# A minibinder against a Methylacidiphilum L,D-TPase domain protein

The starting design was a 94-residue minibinder that sat across a helix and a neighbouring strand of its target, an L,D-TPase catalytic domain-containing protein from Methylacidiphilum.

Target sequence: MLQILLFLSSCLHFNISLKAISFDDFLDFFEKDNKNNYNKGVISVKVSLNNQALYVLEGNKVILASHVCTGKRDSTPTGYFKVLDKQMHKRSSSYGFWVKEGKYIPSDVSGCPGPGWRYVGYPMPYAVEFSPGYYIHQGYVWPVPRSHGCIRLEWKEAERFYKLVDRGTPISIKKTQPEDKKVGKRLKQPKSYKKPDPSPFLLVSERAFNPY

Starting binder: MSDDDFDDEFEDSADEVLEKLRSRPSLRERVENGARVYRKPGNPNILLLLPRDTDDPDEKFIVFILSGEGEFLRSKFFPDRESAEAFVRRQLSR

Predicted complex (target, then binder):
Amino acid sequence: MLQILLFLSSCLHFNISLKAISFDDFLDFFEKDNKNNYNKGVISVKVSLNNQALYVLEGNKVILASHVCTGKRDSTPTGYFKVLDKQMHKRSSSYGFWVKEGKYIPSDVSGCPGPGWRYVGYPMPYAVEFSPGYYIHQGYVWPVPRSHGCIRLEWKEAERFYKLVDRGTPISIKKTQPEDKKVGKRLKQPKSYKKPDPSPFLLVSERAFNPY
Amino acid sequence: MSDDDFDDEFEDSADEVLEKLRSRPSLRERVENGARVYRKPGNPNILLLLPRDTDDPDEKFIVFILSGEGEFLRSKFFPDRESAEAFVRRQLSR
């Protein structure tokens, strides 16, 4: 009896520490965001569609700023969001390869060519889900919006972003952000998009998740 | 389908979320100026429509989507109340 109660107590304690973000907690952030004045020690994320930029703030201090590539044709949603989940080695179900015996057929997960083929999704390193089916993850950052709604960061910035955010971290996605006129003016456009695409052989392997 | 009364869903499901907004001085005026809370039996979500103080004509209103337990899930901006309310109706019909 005592051992069972202690074990259940430990399980309940552990489950309570896997906290849900209450609406009151979000309203605290929403009020601070309306004033552009945030609580010290609170991590938050801002995305500017017009500047194609992402900012991570601790309180009022920008601790990461980077150009991003967002969805073409306004396909990246605007509004307030939160980090829903994180996966360091995520693969897409919408874009990838069917693979059999050294052959690669580009397709989505539903396009199996026949028996013996296996699906390997396109890599999405450092994936952070902020709305169902929408991610911030590593990808080539073009100077214009090109994705289907996801937000791409270069390798170093994607890794830093991934380490800075946790479940519940608030995210605002707007046409403009106050930071655009300050640190956002000094961002330099990445050049990786000029490189050739990686081979399908690399993309279907675990090495696709390690730039080094 | 015809048994669902949209007006009943507005009143019965609204009180607790609106009270949270009213308890916050910075948001109280927005409640009085047209915030609305929506819920439909059988739908897992609570929706909150709120006007925004912004110069952006495309972002004048926001709809928050909350879980049945009241947790914040996500939101969407709208240029006007009509489009925000149309979105709410579509979400509740699922």
């Amino acid at each position: 009896m005592l051992q069972i109660l202690l074990f259940l107590s430990s399980c309940l304690h552990f489950n309570i520490s896997l906290k849900a973000i209450s609406f009151d907690d979000f309203l605290d952030f929403f009020e601070k965001d309306n004033k552009n004045n945030y609580n010290k020690g609170v991590i938050s994320v801002k995305v500017s569609l017009n500047n194609q930029a992402l900012y991570v703030l601790e309180g009022n201090k920008v601790i990461l700023a980077s150009h991003v590539c967002t969805g073409k044709r306004d396909s990246t949603p605007t509004g307030y969001f939160k980090v829903l989940d994180k996966q360091m080695h995520k693969r897409s179900s919408s874009y990838g390869f069917w693979v059999k015996e050294g052959k690669y057929i580009p397709s989505d997960v539903s396009g199996c060519p026949g028996p013996g083929w296996r699906y390997v999704g396109y890599p999405m390193p450092y994936a952070v889900e902020f709305s169902p089916g929408y991610y911030i993850h590593q990808g080539y950052v073009w100077p214009v919006p090109r994705s289907h709604g996801c937000i791409r960061l270069e390798w170093k910035e994607a890794e830093r972003f991934y380490k800075l955010v946790d479940r519940g971290t608030p995210i605002s996605i707007k046409k403009t952000q106050p930071e655009d006129k300050k640190v956002g003016k000094r961002l330099k456009q990445p050049k990786s998009y000029k490189k050739p695409d990686p081979s399908p052989f690399l993309l279907v392997s675990e090495r696709a998740f390690n730039p080094y | 389908m015809s048994d669902d009364d949209f007006d009943d869903e507005f009143e019965d499901s609204a009180d607790e979320v609106l009270e949270k907004l009213r308890s916050r001085p910075s948001l109280r005026e927005r409640v009085e100026n047209g915030a609305r809370v929506y819920r439909k039996p059988g739908n897992p979500n609570i929706l909150l429509l709120l006007p925004r103080d912004t110069d952006d004509p495309d972002e004048k209103f926001i709809v928050f989507i909350l879980s049945g337990e009241g947790e914040f899930l996500r939101s969407k901006f709208f240029p006007d109340r009509e489009s925000a309310e149309a979105f709410v109706r579509r979400q509740l019909s699922r």

Binder V17, L21, L27, L48, F64 and L66 covered the hydrophobic face of the target helix (F23, F26, L27 and F30), while binder K20, R24 and S26 met its acidic residues. The binder's strand 4 ran beside target Y80, with binder F72 and F77 at either end. Binder D58 and E59 reached target K175.

All structures and binding outcomes here were computational predictions, and none was measured. Each mutant was built on, and compared with, the baseline, meaning the best design up to that point.

## The R24 loop and the approach to strand 4

R24K was predicted to impair binding severely. Binder R24 had formed salt bridges with target D24, D28 and E31, hydrogen-bonded to the D24 backbone and rested against target L27. Lysine kept only a packing contact with D24, and binder E59 lost its bond to target K175. Charge alone was evidently insufficient, probably because arginine's broad guanidinium group can serve several acceptors at once.

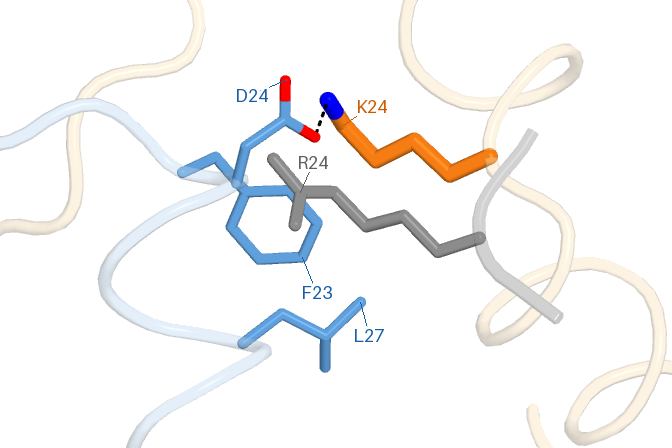
R24K near target F23, D24 and L27, with the old side chain gray, the new one orange and the target blue. In every panel, a dashed line is a polar contact in that particular model; the text goes by what most predictions agree on, which may be fewer bonds.

G70Y left predicted affinity about unchanged and was not kept. The binder's loop glycine had only grazed target F23, and tyrosine merely brushed target K19 as well, so the ring seemed to add little.

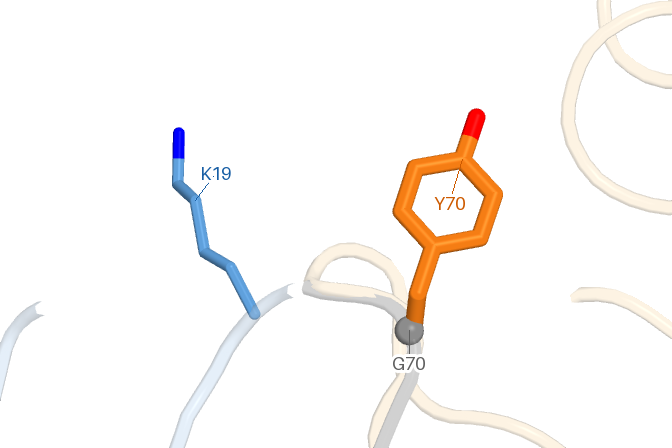
G70Y beside target K19.

F72E underperformed badly in silico. Binder F72 had nestled among target F26, Y80, F81 and K82, with a backbone hydrogen bond to K82. The mutant could not be placed reliably, plausibly because a carboxylate is costly to bury in aromatic surroundings.

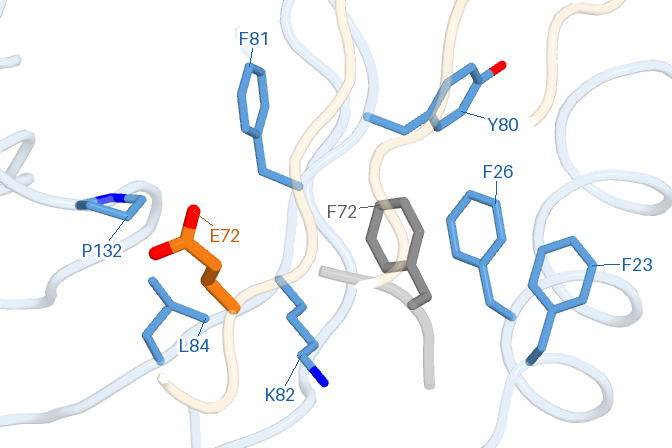
F72E overlaid on the baseline pose, with target F26, Y80, F81 and K82.

L73W/R74V was far inferior by the score. In strand 4, binder L73 had lightly touched target K82 and L84, while R74 lay against target F81 and P132. No dependable pose emerged. Tryptophan's bulk, the loss of arginine's reach, or both could have been responsible.

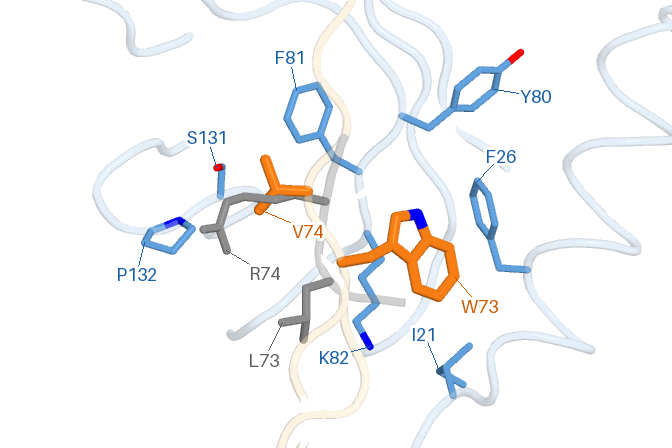
L73W/R74V overlaid on the baseline pose, near target F81, K82 and P132.

With L73A, predicted affinity decreased. Alanine still grazed target K82 but no longer L84. Binder F72 gained a backbone bond to target I21, while binder D58 and E59 lost contacts with target K175. The small local change did not clearly explain the result.

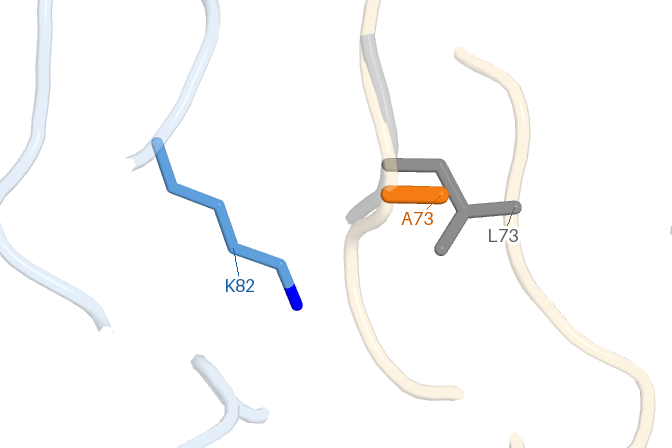
L73A beside target K82.

## The rim loops and the strand pairing

R52L/G70Y outperformed the baseline in silico and replaced it. Binder R52 had sat near the like charge of target K174, whereas leucine was neutral and just reached target F30. Binder Y70 and F72 gained backbone hydrogen bonds to target F23 and I21, respectively. Since G70Y alone had made little difference, relief of repulsion was a plausible cause, although the substitutions may have worked together.

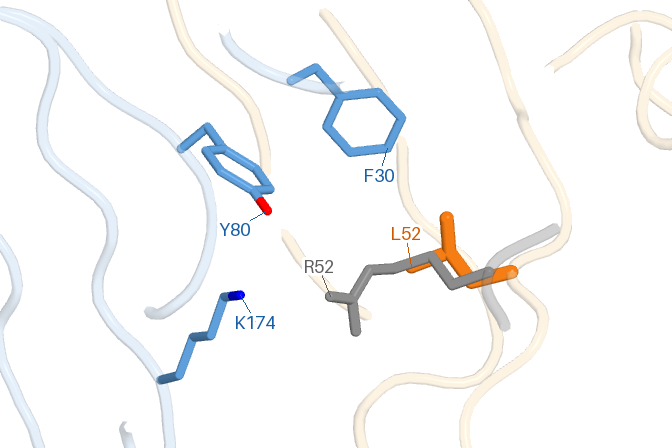
R52L with target F30, Y80 and K174.

R30Q/S75W was predicted to weaken binding greatly, and its placement was uncertain. Binder R30, in helix 3, had only skimmed target F30 and N34. Binder S75 had lain against target Y80 and hydrogen-bonded to its backbone. Tryptophan may have crowded this close strand pairing, but neither substitution was tested alone.

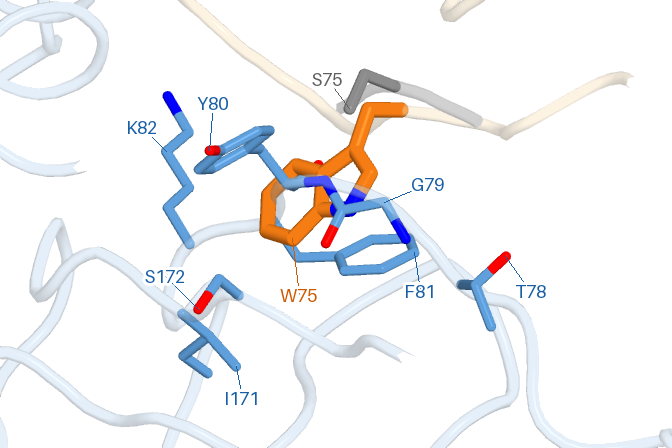
S75W overlaid on the baseline pose, near target G79, Y80 and F81.

K76L was superior by the score and was carried forward. The strand 4 lysine had made only glancing contact with target T78 and G79, whereas leucine settled against target F81. This hydrophobic contact apparently outweighed the packing lost between binder F72 and target K82, and between binder S75 and target Y80.

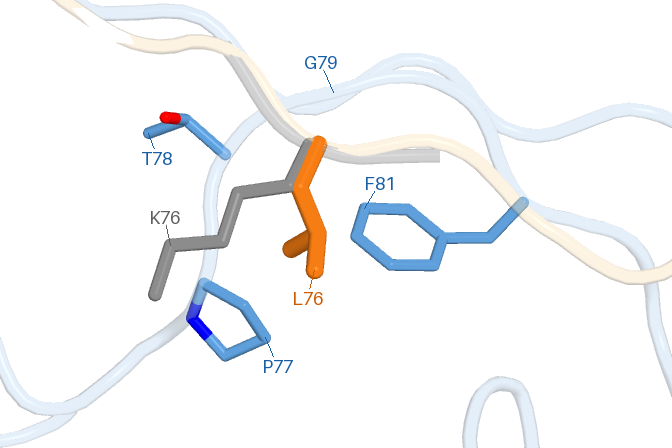
K76L with target T78, G79 and F81.

Predicted affinity fell sharply with F77R. Binder F77 had covered target T78, G79, Y80 and K174 and shared a backbone hydrogen bond with T78. The mutant found no convincing pose. Arginine probably replaced the flat ring poorly, and would also have brought positive charge back toward K174.

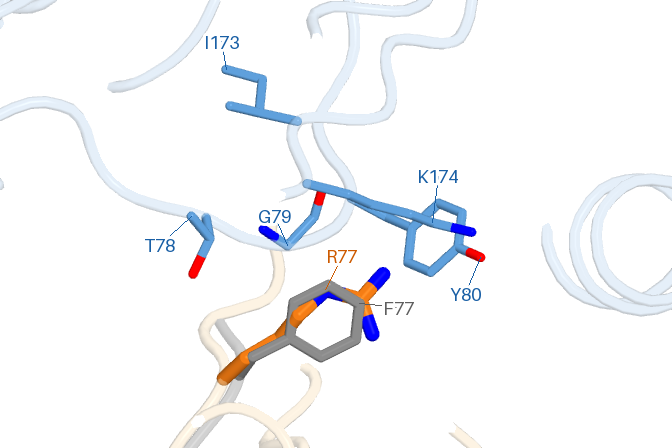
F77R overlaid on the baseline pose, with target T78, G79, Y80 and K174.

## Around the target helix

L66P was far inferior by the score, with no trustworthy model of the complex. Binder L66 had pressed against target F23 from strand 3. Proline lacks a backbone NH and restricts the chain, so it may have distorted the sheet as well as removing that contact.

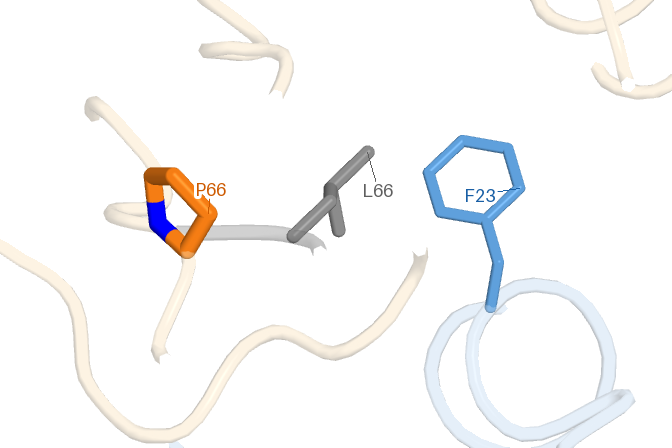
L66P near target F23.

R30K performed about level with the baseline in silico and was not adopted. Neither side chain at this binder helix position held a persistent contact with the target, consistent with a peripheral site.

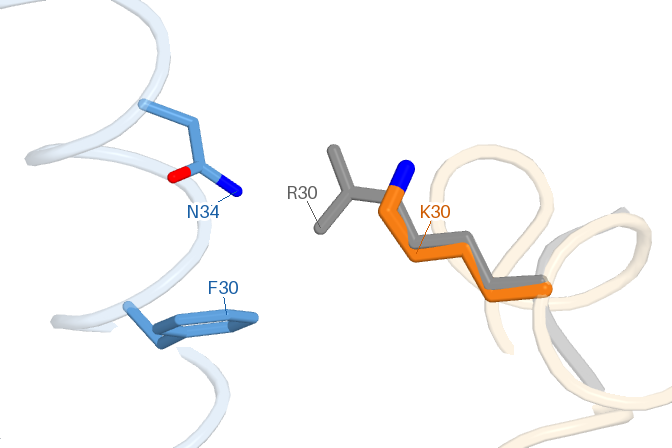
R30K near target F30 and N34.

L66F/Y70F was predicted to impair binding substantially. Binder F66 reached target F26 as well as F23, and F70 kept the backbone bond to F23. Binder K20 and F72 gained packing on target F23 and I21, respectively, while binder R24 lost its packing against target E31. These changes did not account for so large a drop, and the extra bulk at 66 could not be separated from the missing hydroxyl at 70.

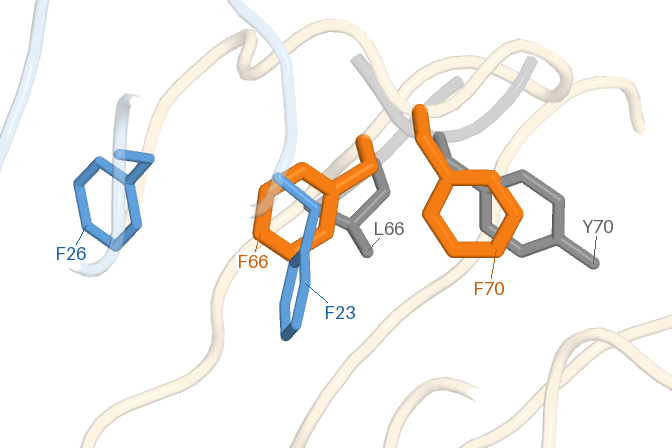
L66F/Y70F with target F23 and F26.

E71K underperformed in silico. The binder's loop glutamate had been in faint contact with target S22 and F23, whereas lysine lay against target A20 and I21. The reversed charge may have been unfavorable, but the contacts offered no clear reason.

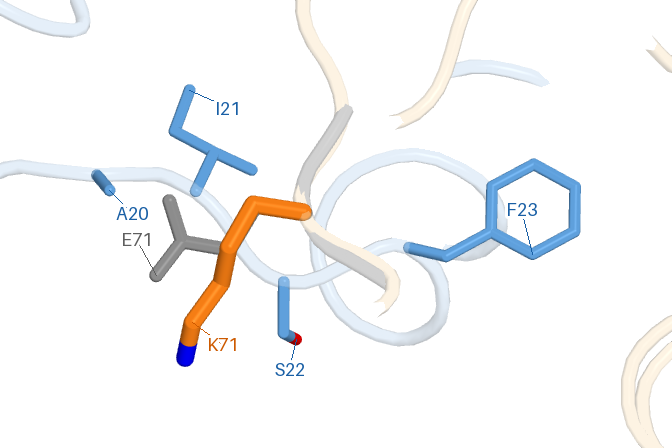
E71K with target A20, I21, S22 and F23.

L27P in the binder caused a large decrease in predicted affinity. The loop leucine had rested on target F30, but proline made no lasting contact and the binder shifted. Binder K20 lost its salt bridge to target D24, and binder R24 its packing against target E31, suggesting that the leucine helped seat this whole segment.

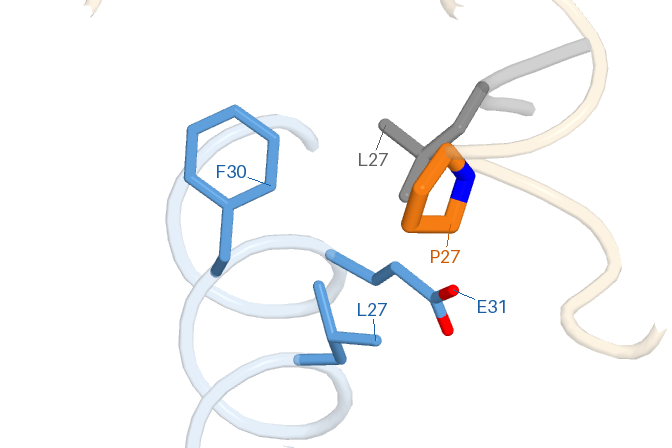
Binder L27P near target L27, F30 and E31.

K20N was roughly equivalent by the score, so the baseline stood. In helix 2, the lysine's salt bridge to target D24 gave way to an asparagine hydrogen bond, and binder F72 regained packing with target K82. A neutral polar partner seemed sufficient here.

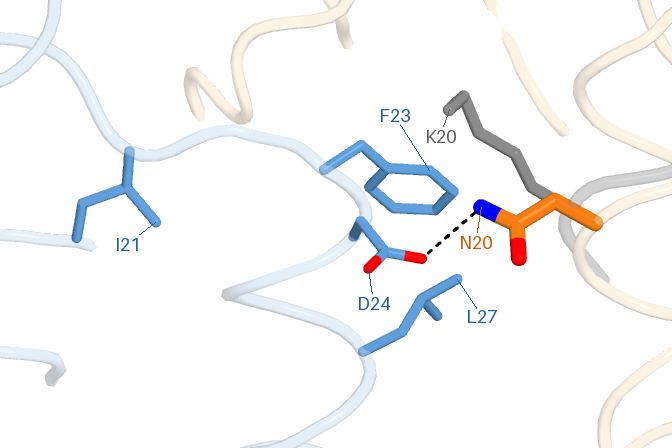
K20N with target F23, D24 and L27.

## Strand 4 and the F72 site

S75G was predicted to improve binding and became the baseline. Glycine gave up serine's side-chain hydrogen bond to the backbone of target Y80 but preserved the bond between the two backbones. Binder F72 also recovered its packing with target K82. Removing the side chain may have let the strands fit together more comfortably.

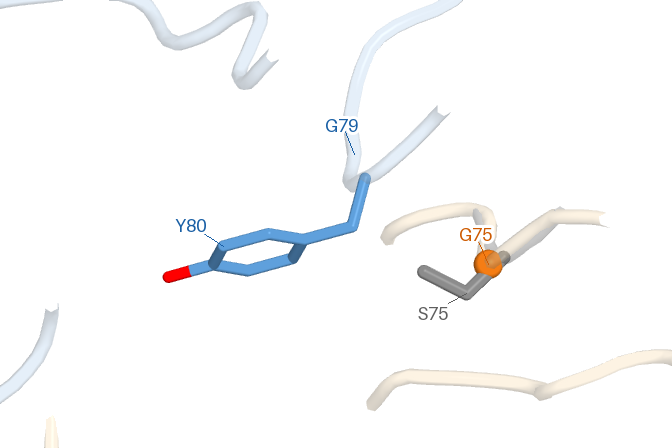
S75G beside target G79 and Y80.

F72R underperformed by a wide margin in silico. Arginine lost the phenylalanine's packing among target F26, Y80, F81 and K82 and its backbone bonds to target I21 and K82, only skimming target L84 and P132. The binder moved, bringing its L50 and L52 onto target F30 and its L73 onto target F26, but breaking the salt bridge from binder R24 to target D28. As with glutamate, a charged group appeared unsuited to this site.

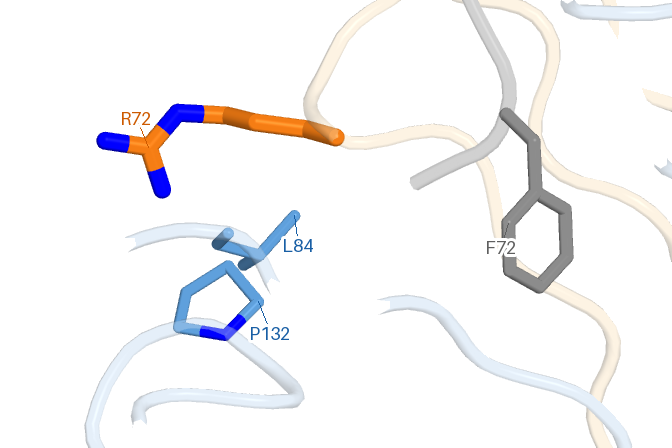
F72R near target L84 and P132, with the old binder overlaid on the new pose.

F72V decreased predicted affinity, though less drastically. Valine touched target F23 and F26 and kept the backbone bond to K82, but lost the packing with Y80 and F81 and the bond to I21. Binder L48, F64 and Y70 also lost contacts with target F23, while binder K20 and L50 gained packing on target F23 and F30, respectively. A small hydrophobic residue seemed able to fill only part of the site.

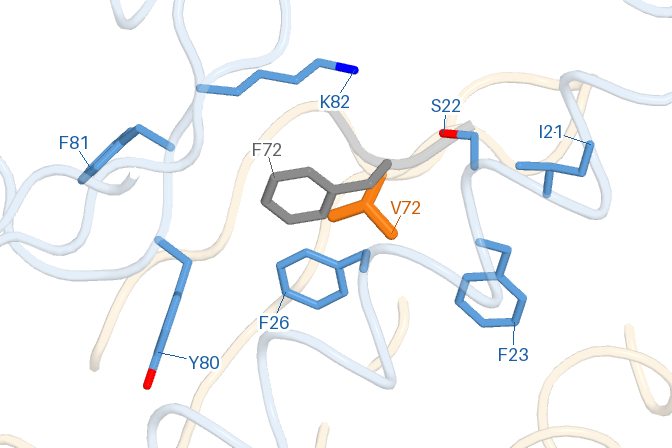
F72V with target F23, F26, Y80, F81 and K82.

## The resulting design and the target's preferences

The best design carried R52L/G70Y/S75G/K76L. It was far superior to the start by the score, and its interface was predicted with confidence.

Final binder: MSDDDFDDEFEDSADEVLEKLRSRPSLRERVENGARVYRKPGNPNILLLLPLDTDDPDEKFIVFILSGEYEFLRGLFFPDRESAEAFVRRQLSR

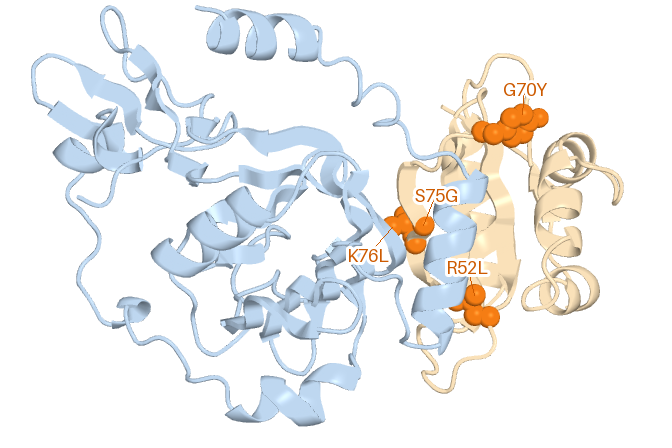
The final complex, with the target pale blue, the binder pale orange and the side chains that differ from the start as orange spheres.

The predictions favored phenylalanine at binder positions 72 and 77, on either side of a backbone pairing with target Y80. Within that strand they preferred glycine at 75 and leucine at 76, against target F81. Along the target helix, they favored arginine at binder 24 for the acidic D24, D28 and E31, and leucines at binder 27 and 66 for target F30 and F23. Neutral leucine at binder 52, near target K174, was favored together with tyrosine at 70. Binder positions 20 and 30 tolerated the polar replacements tried.

The changes to avoid, by these predictions, were charged or smaller side chains at binder 72, arginine at 77, lysine at 24 or 71, alanine at 73 and proline at 27 or 66. Added bulk at 66, 73 or 75 was also suspect, although it was only tested alongside other substitutions.